Designing a minibinder against a HigB family toxin

The target is a HigB family toxin from a type II toxin-antitoxin system of a Phycisphaerae bacterium. The site covers strands near the beginning and end of its chain, with neighboring helices and loops.

Target sequence: MNVISRKKLKAFYDATSERRRHAKAFEDWFKLCRKARWQTFQDVKALFGQTDTARDTATRRTATIFDIGGNKYRIVTLIDYLRQTVFITHVMDHAEYDRQKWKKEI

The starting binder has 78 residues and meets the target mainly through two helices: QKKKKKAEEEEEEEEERAWELLEEELEKIFEQEEKKARKMGIKITYTELIDIFFRNLDEILEEVEKAIKERRERKQKQ

Backbone model:
Amino acid sequence: MNVISRKKLKAFYDATSERRRHAKAFEDWFKLCRKARWQTFQDVKALFGQTDTARDTATRRTATIFDIGGNKYRIVTLIDYLRQTVFITHVMDHAEYDRQKWKKEI
Amino acid sequence: QKKKKKAEEEEEEEEERAWELLEEELEKIFEQEEKKARKMGIKITYTELIDIFFRNLDEILEEVEKAIKERRERKQKQ
Repeated sequence: MNVISRKKLKAFYDATSERRRHAKAFEDWFKLCRKARWQTFQDVKALFGQTDTARDTATRRTATIFDIGGNKYRIVTLIDYLRQTVFITHVMDHAEYDRQKWKKEI
Repeated sequence: QKKKKKAEEEEEEEEERAWELLEEELEKIFEQEEKKARKMGIKITYTELIDIFFRNLDEILEEVEKAIKERRERKQKQ
């Protein structure tokens, strides 16, 4: 699928030495998404078993949330299955994700 | 027989480069629209940005097709 944008991933994981230790995990996630042809959330969860969804946003789109680094980080996305595009909206540590500020921005 | 196989590999490489160019242009346009909204102080959601992005898709694809064509023309001159 098209993944927009790798720059947002790199900006996050390059920001600290601790995050940079997980660079391979973020890049592997990106590569798998690029190769994927997901038709539904079931296809996503079959590949990424810890993936979750959120529908309590103020919009018509369901957010799809991926775990990176054994629950350390969250990638929040909006996925357009028809157009085969993954939009990365937020990359956060778990604490920031739990504050739910990102839900107002979806 | 060998020429056909090499031509197919070159075509695959051209398609991969064209795909990379498409992604670069889409990322650039999406970031520009997000930056514009922030500068204007407008509260815009990612859903709204995505809708704007897809509404302009024909114009985006035209820009990408131009860039791919120019890239191929340079390669042919080499």

Every structure and binding outcome here comes from a prediction model, and none was measured. Each trial makes substitutions in the current lead, the best binder so far.

The binder's Phe54, in its second helix, rests against the target's Asp80, Arg83 and Phe87. Can F54D out-bind the starting design? No, it is predicted to fall far short, and the model cannot place it reliably. A likely reason is that a small acid replaces a ring beside the target's own acid and aromatic ring.

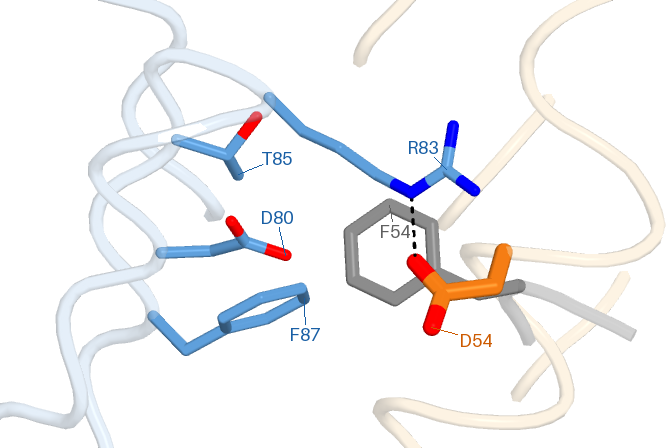
F54D near target Asp80, Arg83 and Phe87, with the old side chain gray, the new one orange and target residues blue. Here and below, any dashes link polar atoms that lie close in one sampled model; the text counts only contacts that most of the models share.

If F54M put methionine against those same target residues, would the complex be more or less stable? Less stable, the model says, again with an uncertain placement. The loss is smaller than with aspartate, suggesting that a nonpolar chain partly substitutes for the ring.

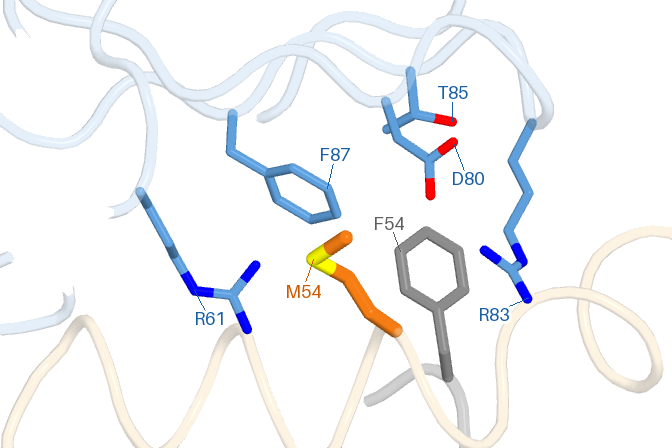
F54M near target Arg61, Asp80, Arg83 and Phe87.

The binder's Asp51, also in the second helix, forms salt bridges with the target's Arg60 and Arg61. True or false: D51W would favor binding? False; predicted binding worsens, and no dependable arrangement emerges. Tryptophan cannot balance the arginines' charge, which probably accounts for the loss.

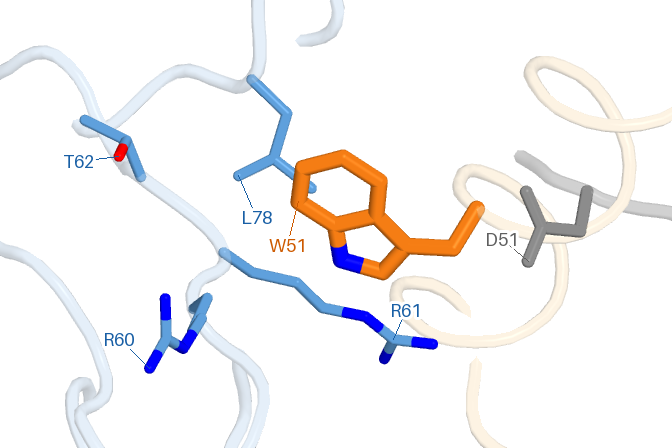
D51W near target Arg60 and Arg61.

The next trial combines L26M, T45H and Y46D. Leu26, in the binder's first helix, touches target Ile4, and loop residue Thr45 touches target Thr59, Glu105 and Ile106. Tyr46, in the second helix, hydrogen-bonds to target Lys8 and the backbones of Thr89 and Glu105. Keep, cut or indifferent? Cut; predicted binding drops sharply and the placement is unreliable. Losing the well-connected tyrosine is a plausible cause, but the three effects cannot be separated.

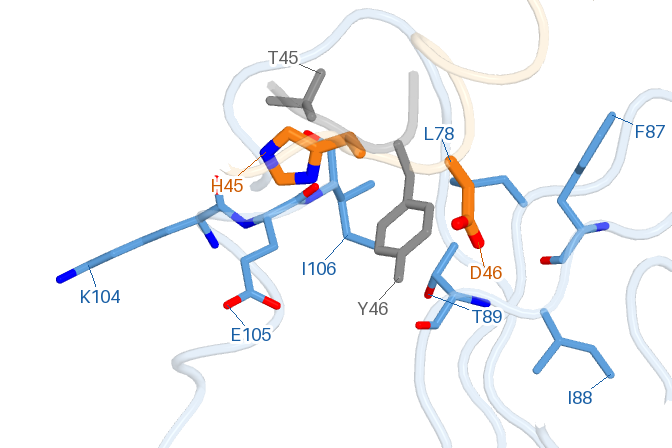
Y46D and T45H overlaid on the earlier design's pose, near target Thr89, Glu105 and Ile106.

Thr47, in the binder's second helix, hydrogen-bonds to target Thr59 and leans on Arg61. Can T47Y out-bind the current lead? No, it ties in the prediction, so the lead stands. Tyrosine reaches target Arg61, Leu78, Ile106 and the Thr62 backbone, but the binder loses contacts with Ile4 and Glu105. Gains and losses may cancel.

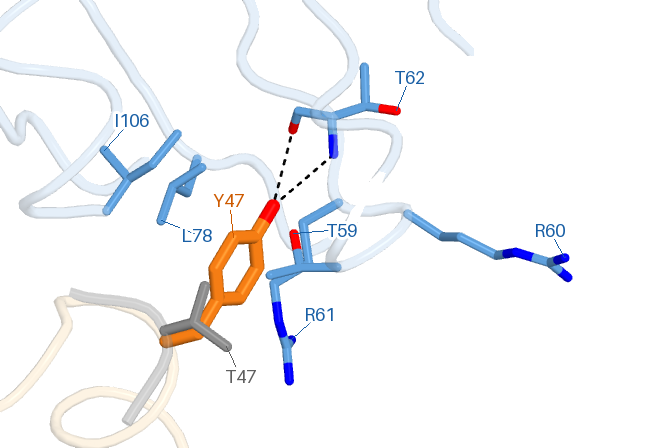
T47Y near target Arg61, Thr62, Leu78 and Ile106.

The binder's Leu22, in the first helix, has no lasting contact with the target. With L22Q, would the complex be more or less stable? More stable by prediction, and this becomes the current lead. Gln22 makes no lasting contact either. Elsewhere, binder Asp58 gains a salt bridge with target Arg83, while binder Leu26 leaves target Ile4. Any benefit seems indirect, and the contacts do not clearly explain it.

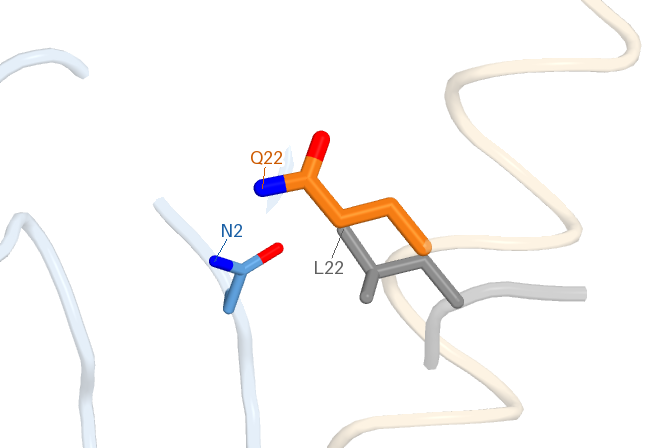
L22Q near target Asn2.

Now consider E31D, T47L and F53M together. The binder's Glu31 pairs with target Lys7, Thr47 touches target Arg61, and Phe53 rests on target Phe87. True or false: the trio would favor binding? True, according to the model, and all three carry forward. The binder shifts position. Asp31 and Met53 keep their predecessors' partners, while Leu47 meets target Thr89, His90 and Glu105, and Tyr46 gains target Ser5. The new seating may fit better, though no single substitution can claim the credit.

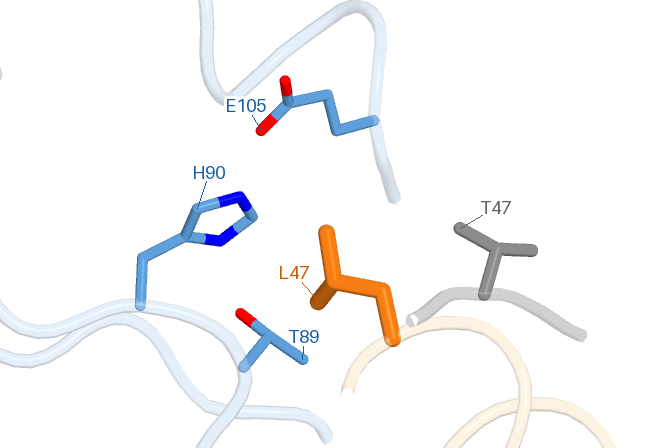
T47L near target Thr89, His90 and Glu105, with the old binder overlaid on the new pose.

In this lead, Leu57 of the binder's second helix nestles among target Asp80, Arg83, Thr85 and Phe87. Is L57Y one to keep or cut? Cut; expected binding is far weaker, with no trustworthy placement. The space probably suits leucine better than a long, rigid ring.

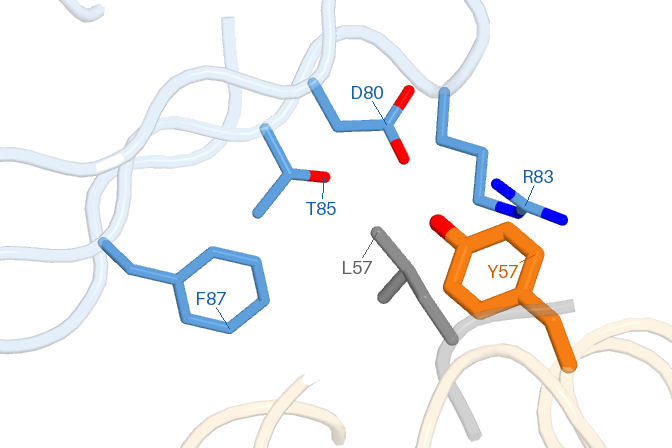
L57Y near target Asp80, Arg83, Thr85 and Phe87.

Take E13Q, W19Q and I50S together. The binder's Glu13 has no regular partner, Trp19 lies against target Met1, Asn2, Arg37 and Gln84, and Ile50 against target Phe87. Can this variant out-bind the current lead? No, it is predicted to fall far short, and its position is uncertain. Making a nonpolar contact polar on each helix may remove too much packing.

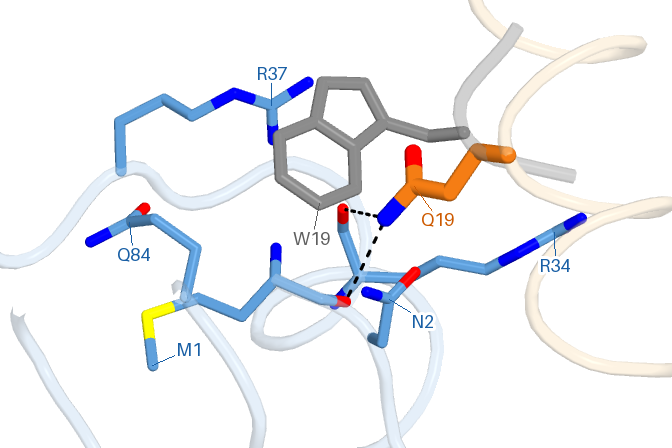
W19Q near target Met1, Asn2, Arg37 and Gln84.

Y46S, L47V and L57M all alter the second helix. Tyr46 now hydrogen-bonds to the backbones of target Ser5 and Ile88 and touches Lys8 and Thr89, while both leucines sit as just described. Would the complex be more or less stable? Much less stable, as modelled. Ser46 only grazes target Lys8, Val47 trades target Thr89 and His90 for Ile106, and Met57 loses target Asp80. The tyrosine's lost bonds seem the likeliest cause, although this trial does not isolate them.

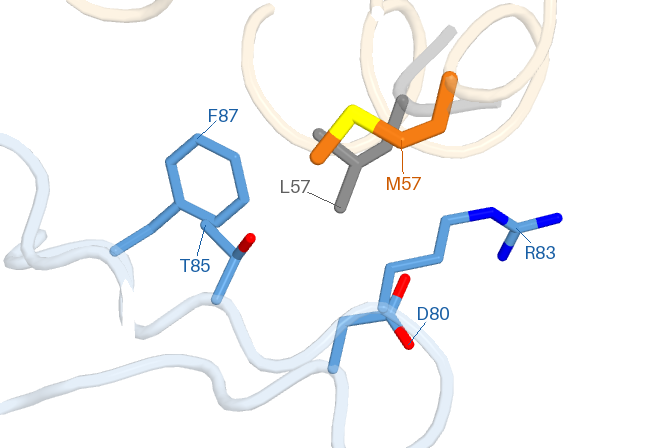
L57M near target Asp80, Arg83, Thr85 and Phe87.

The binder's Glu23, in the first helix, hydrogen-bonds to the target's Val3 backbone and forms a salt bridge with its Arg34. True or false: E23Q would favor binding? True; predicted binding improves, making this the current lead. Gln23 keeps the backbone bond and lies against Arg34. Binder Gln22 gains a hydrogen bond to target Asn2 and binder Phe30 reaches target Ser5, though Trp19 leaves target Met1 and Asn2. A neutral amide may suit the strand's edge well enough to outweigh the salt bridge.

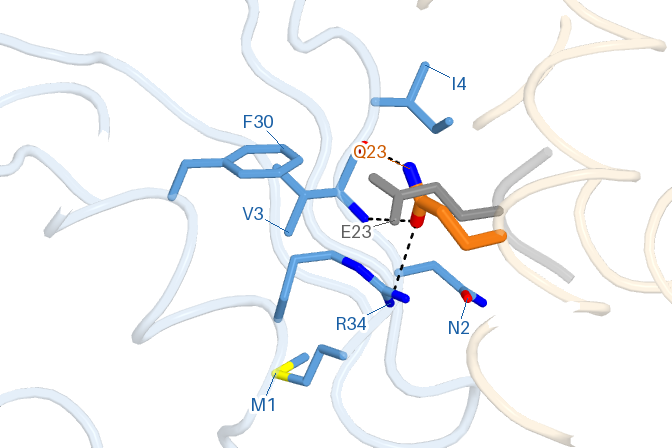
E23Q near target Asn2, Val3 and Arg34.

Next come Q23I, E27S and L47F. Besides Gln23, they replace the binder's Glu27, which just brushes target Ile4, and Leu47, which touches target Thr89, His90 and Glu105. Keep or cut? Cut; computed binding worsens greatly, and the model finds no convincing arrangement. Isoleucine cannot make glutamine's side-chain hydrogen bond and phenylalanine needs more room, so either could contribute.

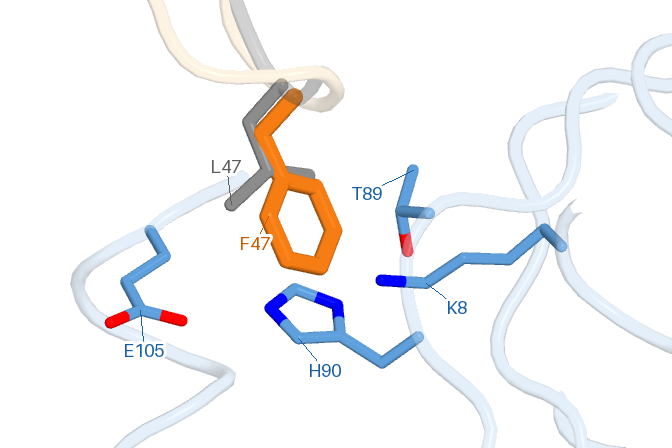
L47F overlaid on the earlier design's pose, near target Thr89, His90 and Glu105.

The binder's Glu20 pairs with target Arg34, Leu26 touches target Asn2 and Ile4, and Ile50 touches target Phe87. Can a variant with E20S, L26R and I50R out-bind the current lead? No, it trails far behind in the prediction and cannot be placed reliably. It removes a salt bridge and puts positive charges into two nonpolar contacts, all plausibly costly.

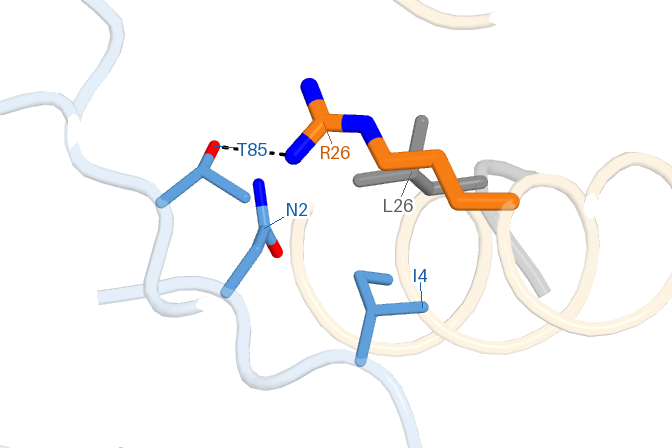
L26R near target Asn2, Ile4 and Thr85.

If I50S alone changed the binder's contact with target Phe87, would the complex be more or less stable? The model makes it far less stable. Ser50 still touches Phe87 and adds a hydrogen bond to the target's Ile88 backbone, while binder Phe54 loses target Arg61. The new bond apparently cannot replace isoleucine's nonpolar bulk.

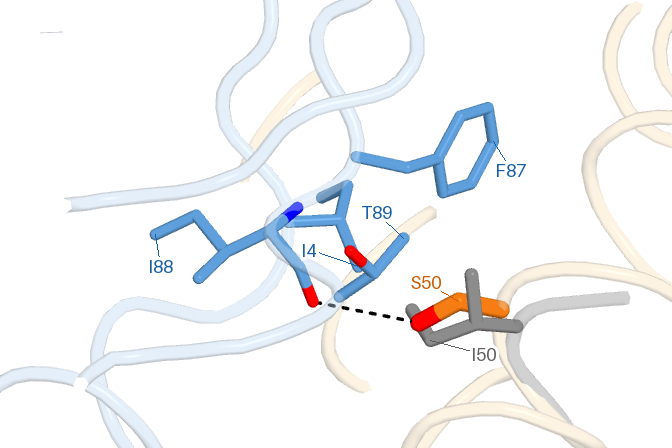
I50S near target Phe87 and Ile88.

The binder's Leu26 spans target Asn2 and Ile4. True or false: L26V would favor binding? False; it is predicted to disfavor binding strongly. Val26 reaches only Ile4, and binder Phe30 loses target Ser5. Valine is also nonpolar, but it is shorter and less suited to a helix, and either difference could matter.

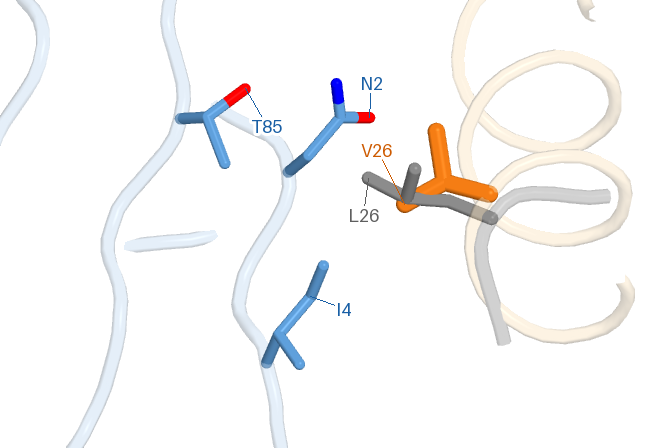
L26V near target Asn2 and Ile4.

What is your call on Y46A, at the binder residue that bonds to the backbones of target Ser5 and Ile88? Cut; predicted binding falls steeply. Ala46 holds no lasting contact, and binder Ile50 reaching target Thr89 does not compensate. Together with the aspartate and serine variants, this suggests the position needs tyrosine's ring and far-reaching hydroxyl.

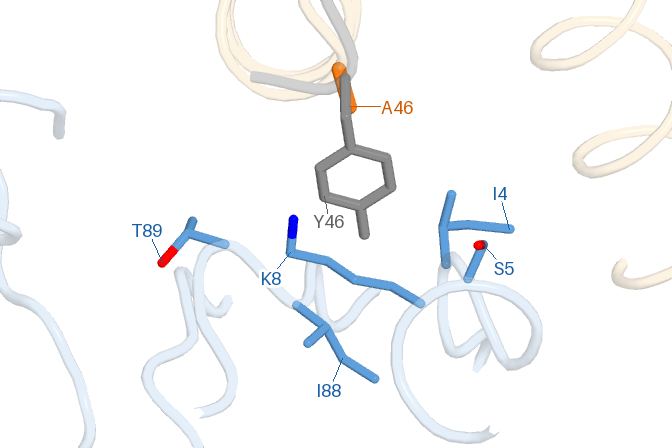
Y46A near target Ser5, Lys8, Ile88 and Thr89.

E16D, E20R and Q23L change the first helix, where Glu16 skims target Arg37, Glu20 pairs with target Arg34, and Gln23 bonds to the target's Val3 backbone. Can they out-bind the current lead? No, the variant is predicted to fall short. Asp16 has no regular partner, Arg20 sits near the like-charged Arg34, and Leu23 touches target Asn2 and Arg34 without the backbone bond. Repulsion and the missing bond may share the cost.

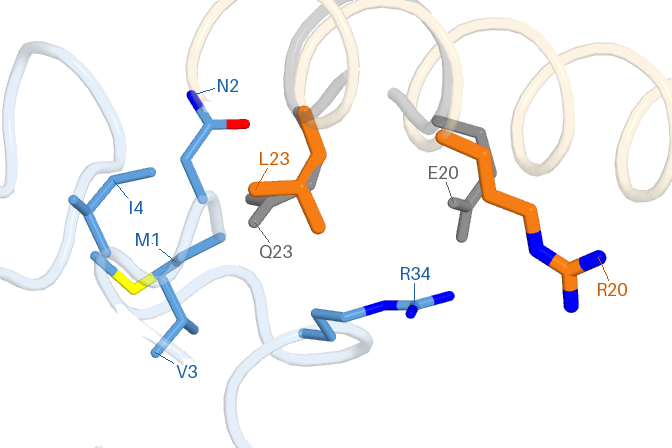
Q23L and E20R near target Asn2, Val3 and Arg34.

The binder's Arg55 lies close to another positive charge, target Arg61. Suppose R55I joins L26R and L57F, which replace the leucines beside target Ile4 and Phe87, respectively. Would the complex be more or less stable? Much less stable in the model, with an unreliable placement. Any relief from repulsion is probably outweighed by disturbing the two leucines.

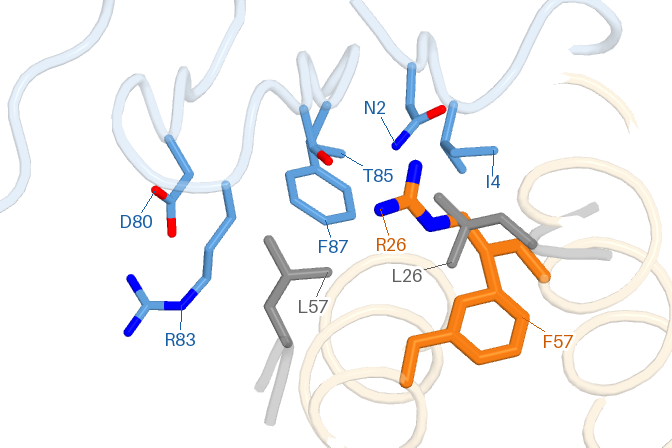
L57F and L26R overlaid on the earlier design's pose, near target Ile4, Arg83 and Phe87.

The binder's Leu47 rests against target Thr89, His90 and Glu105. True or false: L47F alone would favor binding? False; expected binding is far worse. The ring keeps Thr89 and reaches target Asp56, Ala63, Val76, Leu78 and Trp102, but binder Tyr46 loses its Ser5 packing and Ile88 backbone bond. Tyrosine was tolerated here before the binder shifted, so the problem is probably how a ring disturbs this particular seating.

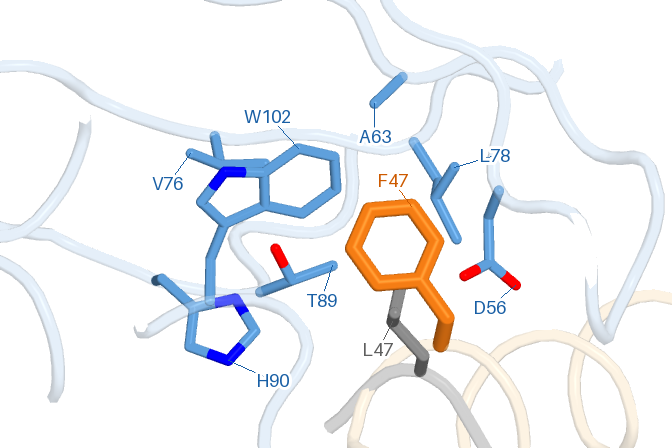
L47F near target Leu78, Thr89 and Trp102, with the old binder overlaid on the new pose.

The best design overall carries L22Q, E23Q, E31D, T47L and F53M. It is predicted to bind far better than the start, with a confidently modelled interface: QKKKKKAEEEEEEEEERAWELQQEELEKIFDQEEKKARKMGIKITYLELIDIMFRNLDEILEEVEKAIKERRERKQKQ

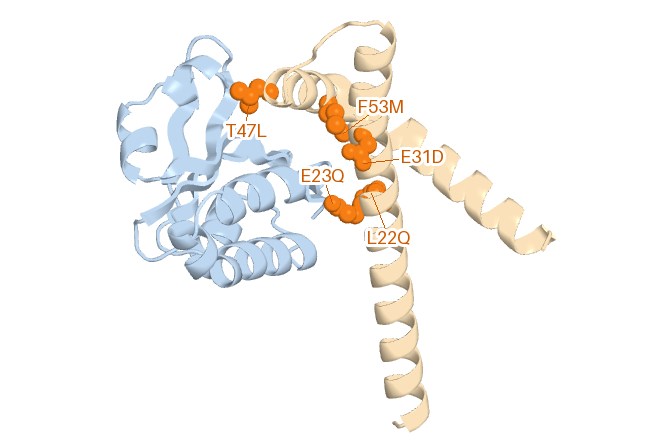
The final complex, with the target pale blue, the binder pale orange and side chains that differ from the start as orange spheres.

The predictions favor a nonpolar core around the target's Phe87, with Ile50, aromatic Phe54 and Leu57 on the binder, accompanied by Met53. They favor binder Tyr46 reaching the backbones of target Ser5 and Ile88, with leucine beside it at 47. Along the target's first strand, they favor binder Leu26 against Ile4 and glutamines at 22 and 23 bonding to Asn2 and the Val3 backbone.

Around this core, the preferred design sets binder Glu20, Asp31, Asp51 and Asp58 against target Arg34, Lys7, Arg61 and Arg83, respectively, though only position 51 was changed alone. The predictions argue against shrinking the core side chains, adding charge among them, or placing rings at 47 or 57 in the final arrangement. They also show that a new contact or salt bridge is worth judging by what its neighbors gain or lose.